The target was an SMI1/KNR4 family protein from Nitrospirales.

Target sequence: MSTLTAHGSFTFSSNTCLPRVYATEGEAVGARPFHTASQQRRLDAIEALLPLPGRYREANWNGEGAAPIPESAIQEARTFLQKLPATFPLPEVTPEPDGYLGLEWYANKWLLYVVSFNGKGALSCSGLMGPDRIYGTRYMDEGIPAEILDNITKVLR

Starting minibinder sequence: MTIDEIITQLEFLVAQARRDPTSEELAERAEELGEEFDERMDEEDDEAALERVWRLFMRLYAESEPVLLARSESGPFGRAGRREWLRSR

Predicted structure:
């Protein structure tokens, strides 16, 4: 049974989840998305990962000439993480000195996968699975390309 | 070089590899950083920093592996390091 709330954009656990402490009078309840407690914790975790200190939007944020991270790269990463199935763990977030924002999944010295965003729609993918390398550019049309999900699964085993 | 300096240099080199994965200069710099890391890794106590260097070399070889593997004996993913990985599986 759900002890929790609904919202305007609804989602899942395997059951419909509905209570929650609803805002009642004085709020526009119908405009707010409804999430299960588990879904809300995931969304909160995503938002906790992505805020970068403001200096990352400035040139030279690492003191050695790094290019700024555009807000559009951060938004692309956000969209990606919101579409990532909840069964996948969230990555480490790494600003890169050429203005990309990297999402890293790392299991050990031999299993790494990174998806990096430049704010222009391209997903720069790279990884090492023991002796095997993965490299390429992908694009999100209607969600995360299945190859990317497969590669994350391979790192996570 | 300190481990922190190696990390910063590797971060730029990974970014460079994204744009120019076959650069001879990139391959030479990667080999130099591999030698610096080989000299420092047994002395370094900061495990998180060592893992960050390892991840950056993994990323670098993924971005530019054909050139770097053809030229390098040094670093965790040079020819020697890959032989060690295969042996330890």
């Amino acid at each position: 049974m759900s002890t929790l709330t609904a919202h305007g954009s609804f989602t899942f656990s395997s059951n419909t989840c509905l209570p929650r402490v609803y805002a009642t009078e004085g709020e526009a309840v119908g405009a707010r998305p409804f999430h299960t407690a588990s879904q809300q914790r995931r969304l909160d975790a995503i938002e906790a990962l992505l805020p970068l200190p403001g200096r990352y939007r400035e040139a030279n944020w690492n003191g050695e000439g790094a290019a700024p991270i555009p807000e559009s790269a951060i938004q692309e990463a956000r969209t990606f993480l919101q579409k990532l199935p909840a069964t996948f763990p969230l990555p480490e977030v790494t600003p890169e000195p050429d203005g990309y924002l990297g999402l890293e999944w790392y299991a050990n010295k031999w299993l790494l996968y990174v998806v990096s965003f430049n704010g222009k729609g391209a997903l720069s993918c790279s990884g090492l699975m023991g002796p095997d390398r993965i490299y390429g550019t992908r694009y999100m049309d209607e969600g995360i390309p299945a190859e990317i999900l497969d590669n994350i699964t391979k790192v996570l085993r | 070089m300190t481990i922190d300096e190696i990390i910063t240099q590797l971060e730029f080199l990974v970014a460079q590899a994204r744009r120019d994965p076959t650069s001879e200069e990139l391959a030479e710099r990667a080999e130099e950083l591999g030698e610096e890391f080989d000299e420092r890794m047994d002395e370094e106590d900061d495990e998180a920093a060592l893992e960050r260097v390892w991840r950056l070399f993994m990323r670098l070889y993924a971005e530019s592996e054909p050139v770097l593997l053809a030229r390098s004996e040094s670093g965790p993913f040079g020819r020697a390091g890959r032989r060690e990985w295969l042996r330890s599986r």

All structures and effects described here came from computation, not experiment.

## Variant 1: Thr8Ile/Ser74Gly

With Thr8Ile/Ser74Gly applied, predicted binding was enhanced. In the binder's first helix, Ile8 lay against target Glu64 as threonine had, perhaps covering the nonpolar part of that side chain better. Loop position 74 had no lasting contact before or after. Neither mutation could be credited alone, and both entered the running best.

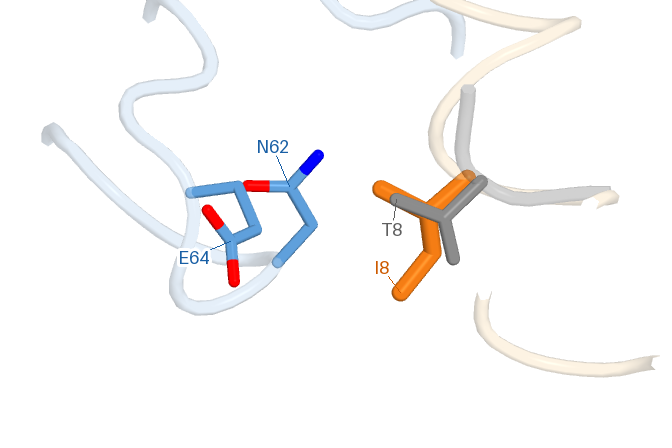
Thr8Ile near target Asn62 and Glu64, with the old side chain gray, the new one orange and target residues blue. These views use one predicted model apiece and draw its polar contacts as dashes; the text goes by what most predictions agree on, which may be fewer bonds.

## Variant 2: Met58Arg

The Met58Arg variant was predicted to bind less avidly than the running best. Met58, in the third helix, had nestled among target Lys109, Trp110, Leu111, Leu112 and Leu128. Arginine hydrogen-bonded to the Lys109 backbone but lost Trp110, Leu111 and Leu112, and binder Arg52 lost its salt bridge to target Glu104. A charged group probably suited this largely hydrophobic patch poorly.

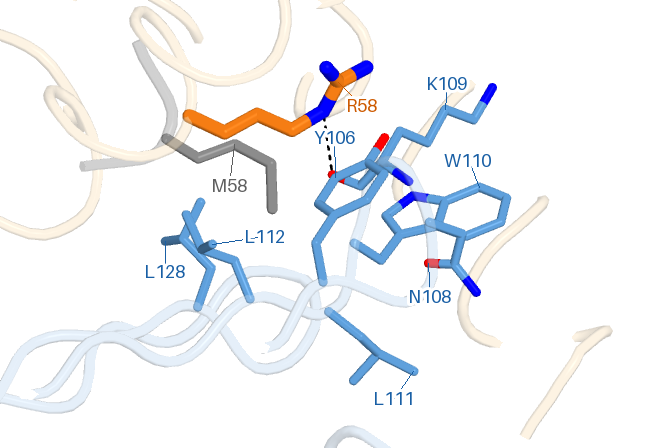
Met58Arg beside target Lys109, Trp110, Leu111, Leu112 and Leu128.

## Variant 3: Arg18Ser

Computed binding with Arg18Ser worsened sharply. From the first helix, Arg18 had formed salt bridges with target Glu96 and Asp98 and rested on Tyr100. The variant could not be placed reliably on the target, presumably because short, neutral serine could neither reach nor compensate those acids.

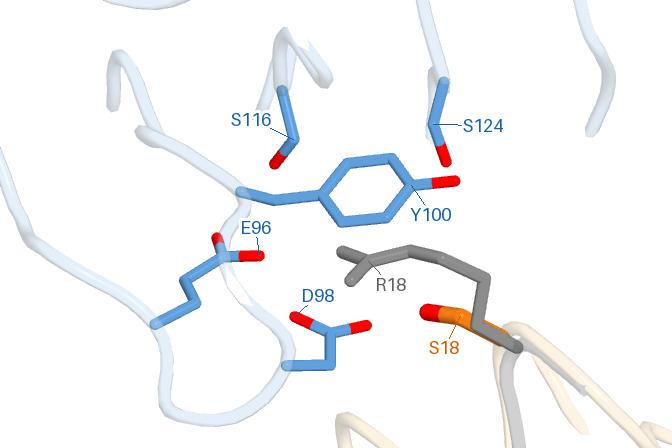
Arg18Ser, overlaid on the earlier pose, near target Glu96, Asp98 and Tyr100.

## Variant 4: Ala15Pro/Pro21Ile

Ala15Pro/Pro21Ile amounted to a large loss for predicted binding. Binder Ala15 had sat against target Asp98, while Pro21, in a loop, only grazed target Tyr135. No dependable pose emerged. Proline lacks the backbone NH that a helix needs and may have distorted the first helix, although Ile21 could also have contributed.

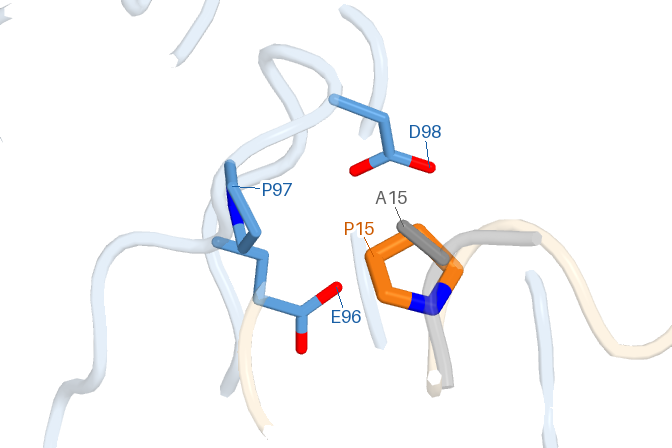
Ala15Pro, overlaid on the earlier pose, near target Glu96, Pro97 and Asp98.

## Variant 5: Glu11Gln

With Glu11Gln, the binder's modelled hold on the target tightened. Both side chains leaned from the first helix onto target Pro97, but the neutral amide plausibly eased repulsion from neighboring Glu96 and Asp98. Elsewhere, binder Arg52 gained a salt bridge to target Glu92 and binder Trp85 met target Lys109, while a few other contacts lapsed. Gln11 joined the running best.

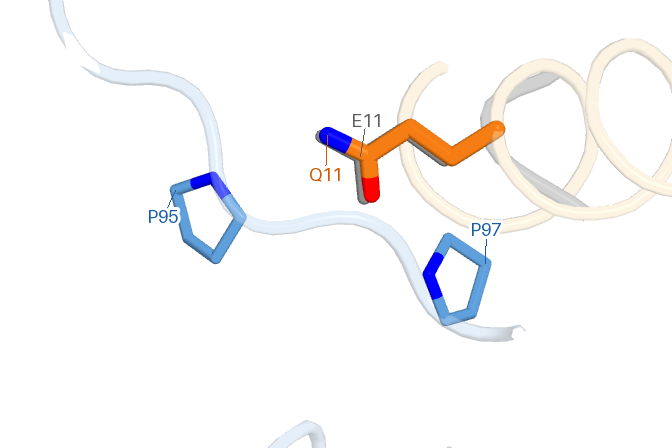
Glu11Gln near target Pro95 and Pro97.

## Variant 6: Met58Gln/Tyr61Phe

Carrying Met58Gln/Tyr61Phe, the binder was expected to bind less readily. In the third helix, Met58 had filled the hydrophobic patch, and Tyr61 had lain against target Leu128 and Arg133, with a backbone hydrogen bond to the latter. The variant adopted another pose, with Gln58 hydrogen-bonded to the backbone of target Glu64 and Phe61 making no stable contact. This fitted a nonpolar preference at position 58, though the mutations were not separated.

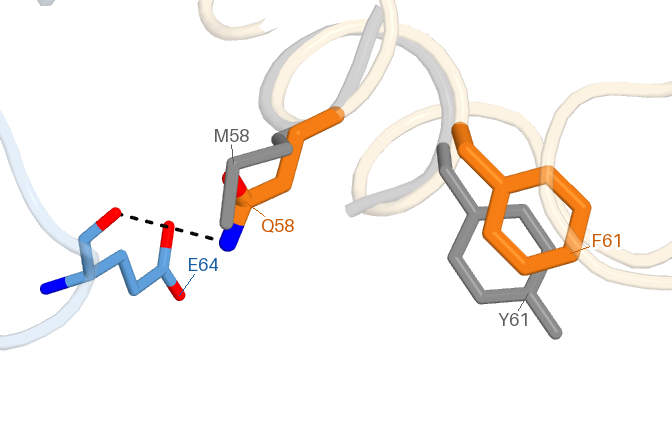
Met58Gln/Tyr61Phe near target Glu64, with the old binder overlaid on the new pose.

## Variant 7: Ser64Ala

With Ser64Ala applied, predicted binding was greatly reduced. Either residue at this binder loop position merely brushed target Arg133. Binder Arg52 lost target Glu92 and binder Tyr61 lost target Leu128, but the local contacts did not explain so large a drop. The serine hydroxyl may have supported the turn after the third helix.

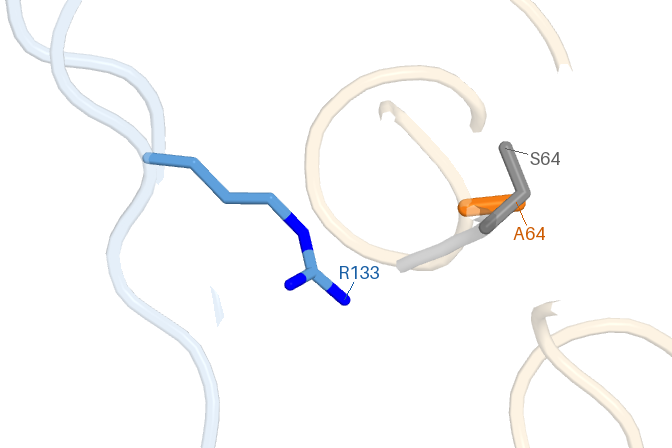
Ser64Ala near target Arg133.

## Variant 8: Arg52Asn

The Arg52Asn variant was computed to bind far less avidly than the running best. Arg52 had reached from the third helix to Glu92 and Glu104 on the target's strands, whereas asparagine found no steady partner. Both length and positive charge apparently mattered here.

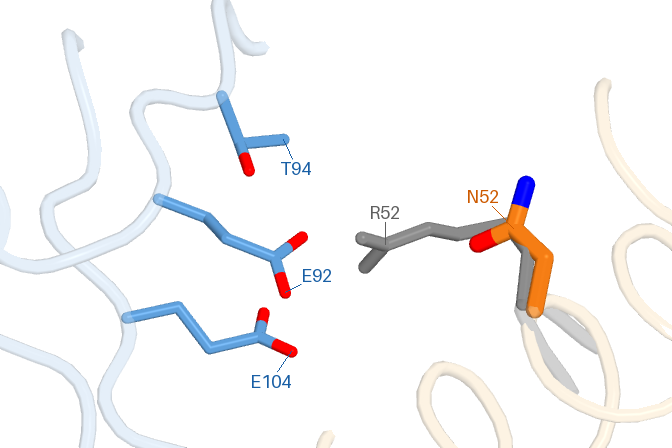
Arg52Asn near target Glu92, Thr94 and Glu104.

## Variant 9: Phe12Met

Predicted binding with Phe12Met held about level. Phe12, in the first helix, had covered target Glu64, Gly65, Ala66 and Pro97. Methionine kept Glu64 and Pro97, and binder Ala15 also met Pro97, suggesting that a flexible nonpolar chain could replace the ring. The running best kept Phe12.

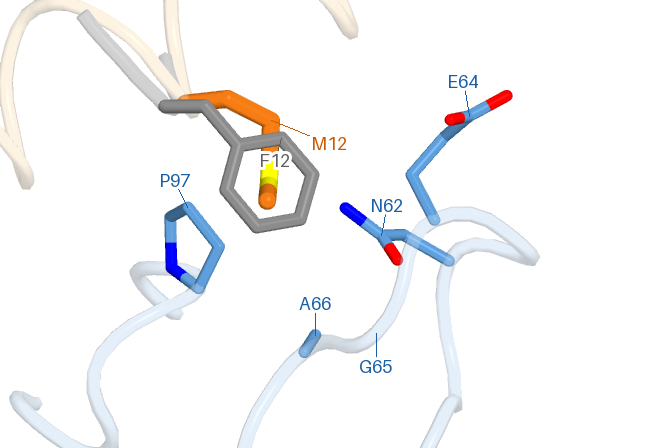
Phe12Met beside target Glu64, Gly65, Ala66 and Pro97.

## Variant 10: Asp38Glu

Asp38Glu was essentially a non-event for modelled binding. Neither acid at this position in the second helix engaged the target consistently, and the charge was conserved. The mutation was not carried forward.

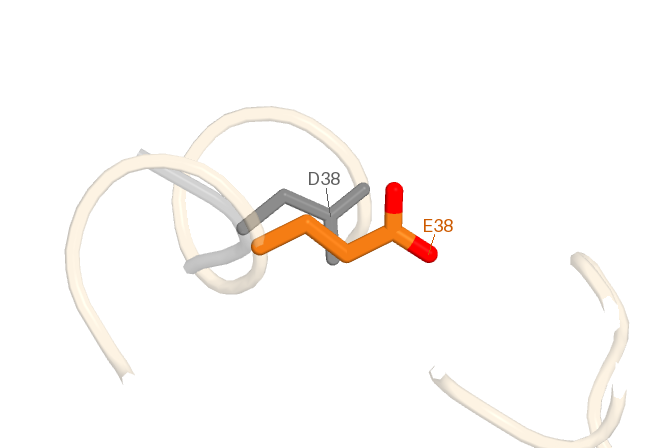
Asp38Glu, with no target residue close enough to be drawn.

## Variant 11: Glu51Tyr

With Glu51Tyr, the binder's predicted hold was practically unchanged. Both residues rested on target Tyr106 from the third helix, so the aromatic ring seemed to add little. Glu51 stayed.

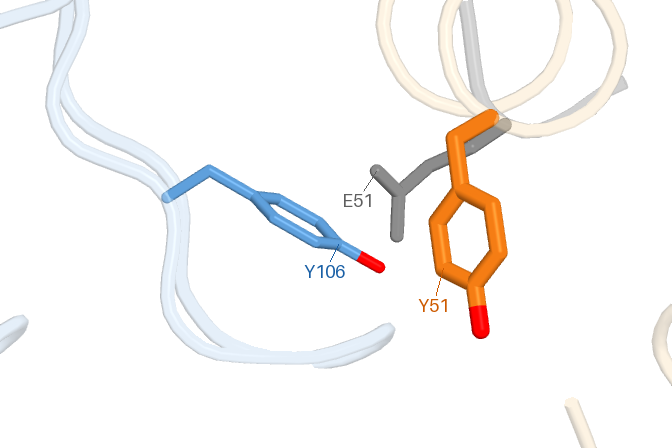
Glu51Tyr beside target Tyr106.

## Variant 12: Arg59His/Ser64Ala

Bearing Arg59His/Ser64Ala, the binder was expected to bind much less readily. Arg59, in the third helix, had paired with target Glu96 and touched Val114, while binder Ser64 skimmed target Arg133. The variant had no trustworthy pose. Shorter, mostly neutral histidine would struggle to keep that salt bridge, but Ser64Ala alone had already caused a large drop, leaving histidine's share unknown.

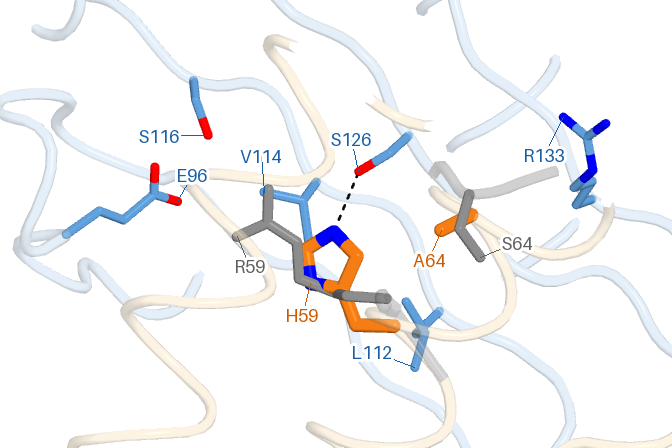
Arg59His/Ser64Ala near target Glu96, Val114 and Arg133.

## Variant 13: Ala15Leu

With Ala15Leu applied, computed binding fell steeply. Leucine still touched target Asp98, but binder Phe12 lost target Gly65 and Ala66, and binder Arg52 lost target Glu92. The extra bulk probably pushed the first helix away from a close fit.

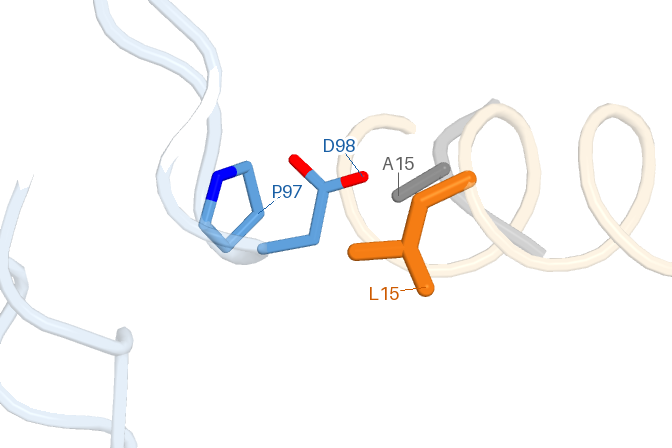
Ala15Leu against target Pro97 and Asp98.

## Variant 14: Arg55Asn

The Arg55Asn variant was predicted to bind less avidly than the running best. In the third helix, Arg55 had formed salt bridges with target Glu92 and Glu104. Asparagine retained its contact with target Tyr106 and hydrogen-bonded to Glu104, which may explain why the loss was milder than with Arg52Asn.

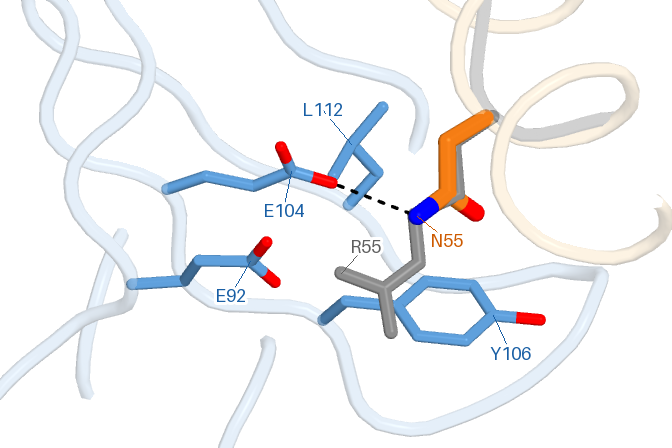
Arg55Asn near target Glu92, Glu104 and Tyr106.

## Variant 15: Gln11Glu/Glu63Leu

Modelled binding with Gln11Glu/Glu63Leu stayed about the same. Binder Glu11 still touched target Pro97, but the bridge from binder Arg52 to target Glu92 disappeared. At the end of the third helix, Leu63 stayed against target Ser126 but gave up glutamate's hydrogen bond to it and the contact with Tyr135. Leucine may have offset the return to Glu11, though it was never tested alone. Neither mutation was kept.

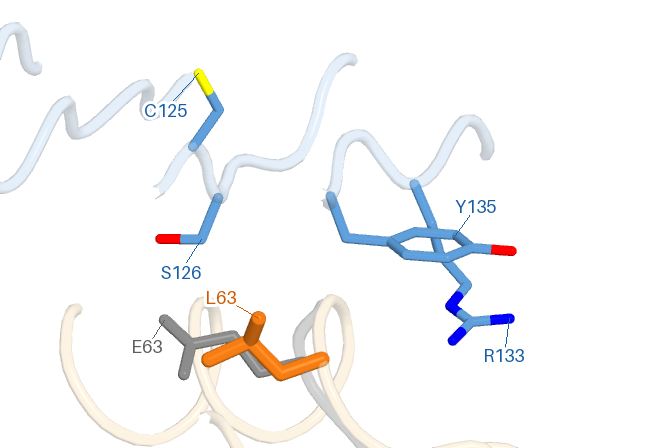
Glu63Leu near target Ser126, Arg133 and Tyr135.

## Variant 16: Gln11Glu/Pro76Leu

Gln11Glu/Pro76Leu came out as a loss for predicted binding. Binder Glu11 remained on target Pro97, while binder Arg52 lost target Glu92 and binder Trp85 lost target Lys109. Loop position 76 had no persistent contact with either side chain. The restored negative charge could account for the decline, although an effect of Leu76 was not excluded.

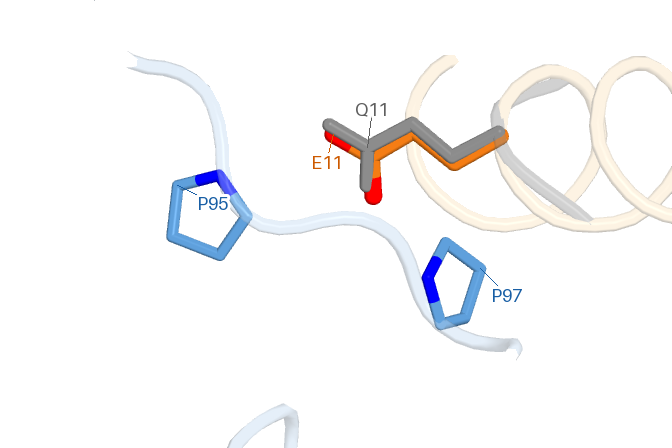
Gln11Glu near target Pro95 and Pro97.

## What the target wanted

The best design overall carried Thr8Ile/Glu11Gln/Ser74Gly. It had a confidently modelled interface and was predicted to bind far better than the start.

Final sequence: MTIDEIIIQLQFLVAQARRDPTSEELAERAEELGEEFDERMDEEDDEAALERVWRLFMRLYAESEPVLLARSEGGPFGRAGRREWLRSR

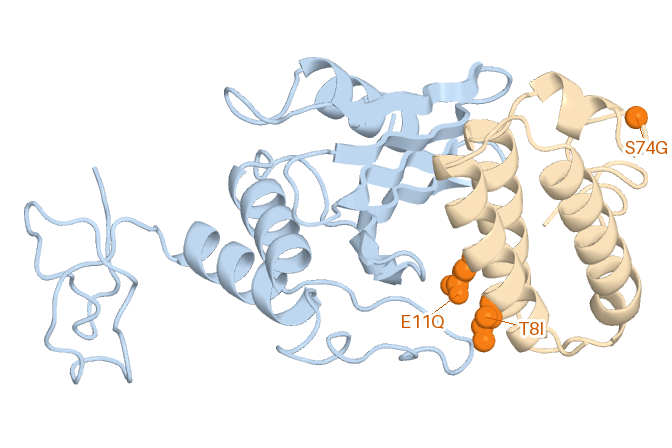
The final complex, with the target pale blue, the binder pale orange and side chains differing from the start as orange spheres.

The predictions favored long, positive side chains facing the target's acids: binder Arg18 at Glu96 and Asp98, and binder Arg52 and Arg55 at Glu92 and Glu104. Binder Arg59 also paired with Glu96, though its contribution was not isolated. They favored nonpolar Met58 in the patch around target Trp110 and Leu128, with binder Tyr61 alongside.

On the binder's first helix, they favored neutral glutamine at 11, phenylalanine or methionine at 12 and small alanine at 15. Ile8 and Gly74 were supported only as a pair, while binder positions 38 and 51 tolerated the substitutions tried.

The changes to avoid, by these predictions, were short neutral replacements for the interface arginines, charge and probably polarity at 58, bulk and probably proline at 15, glutamate at 11, and alanine in place of binder Ser64.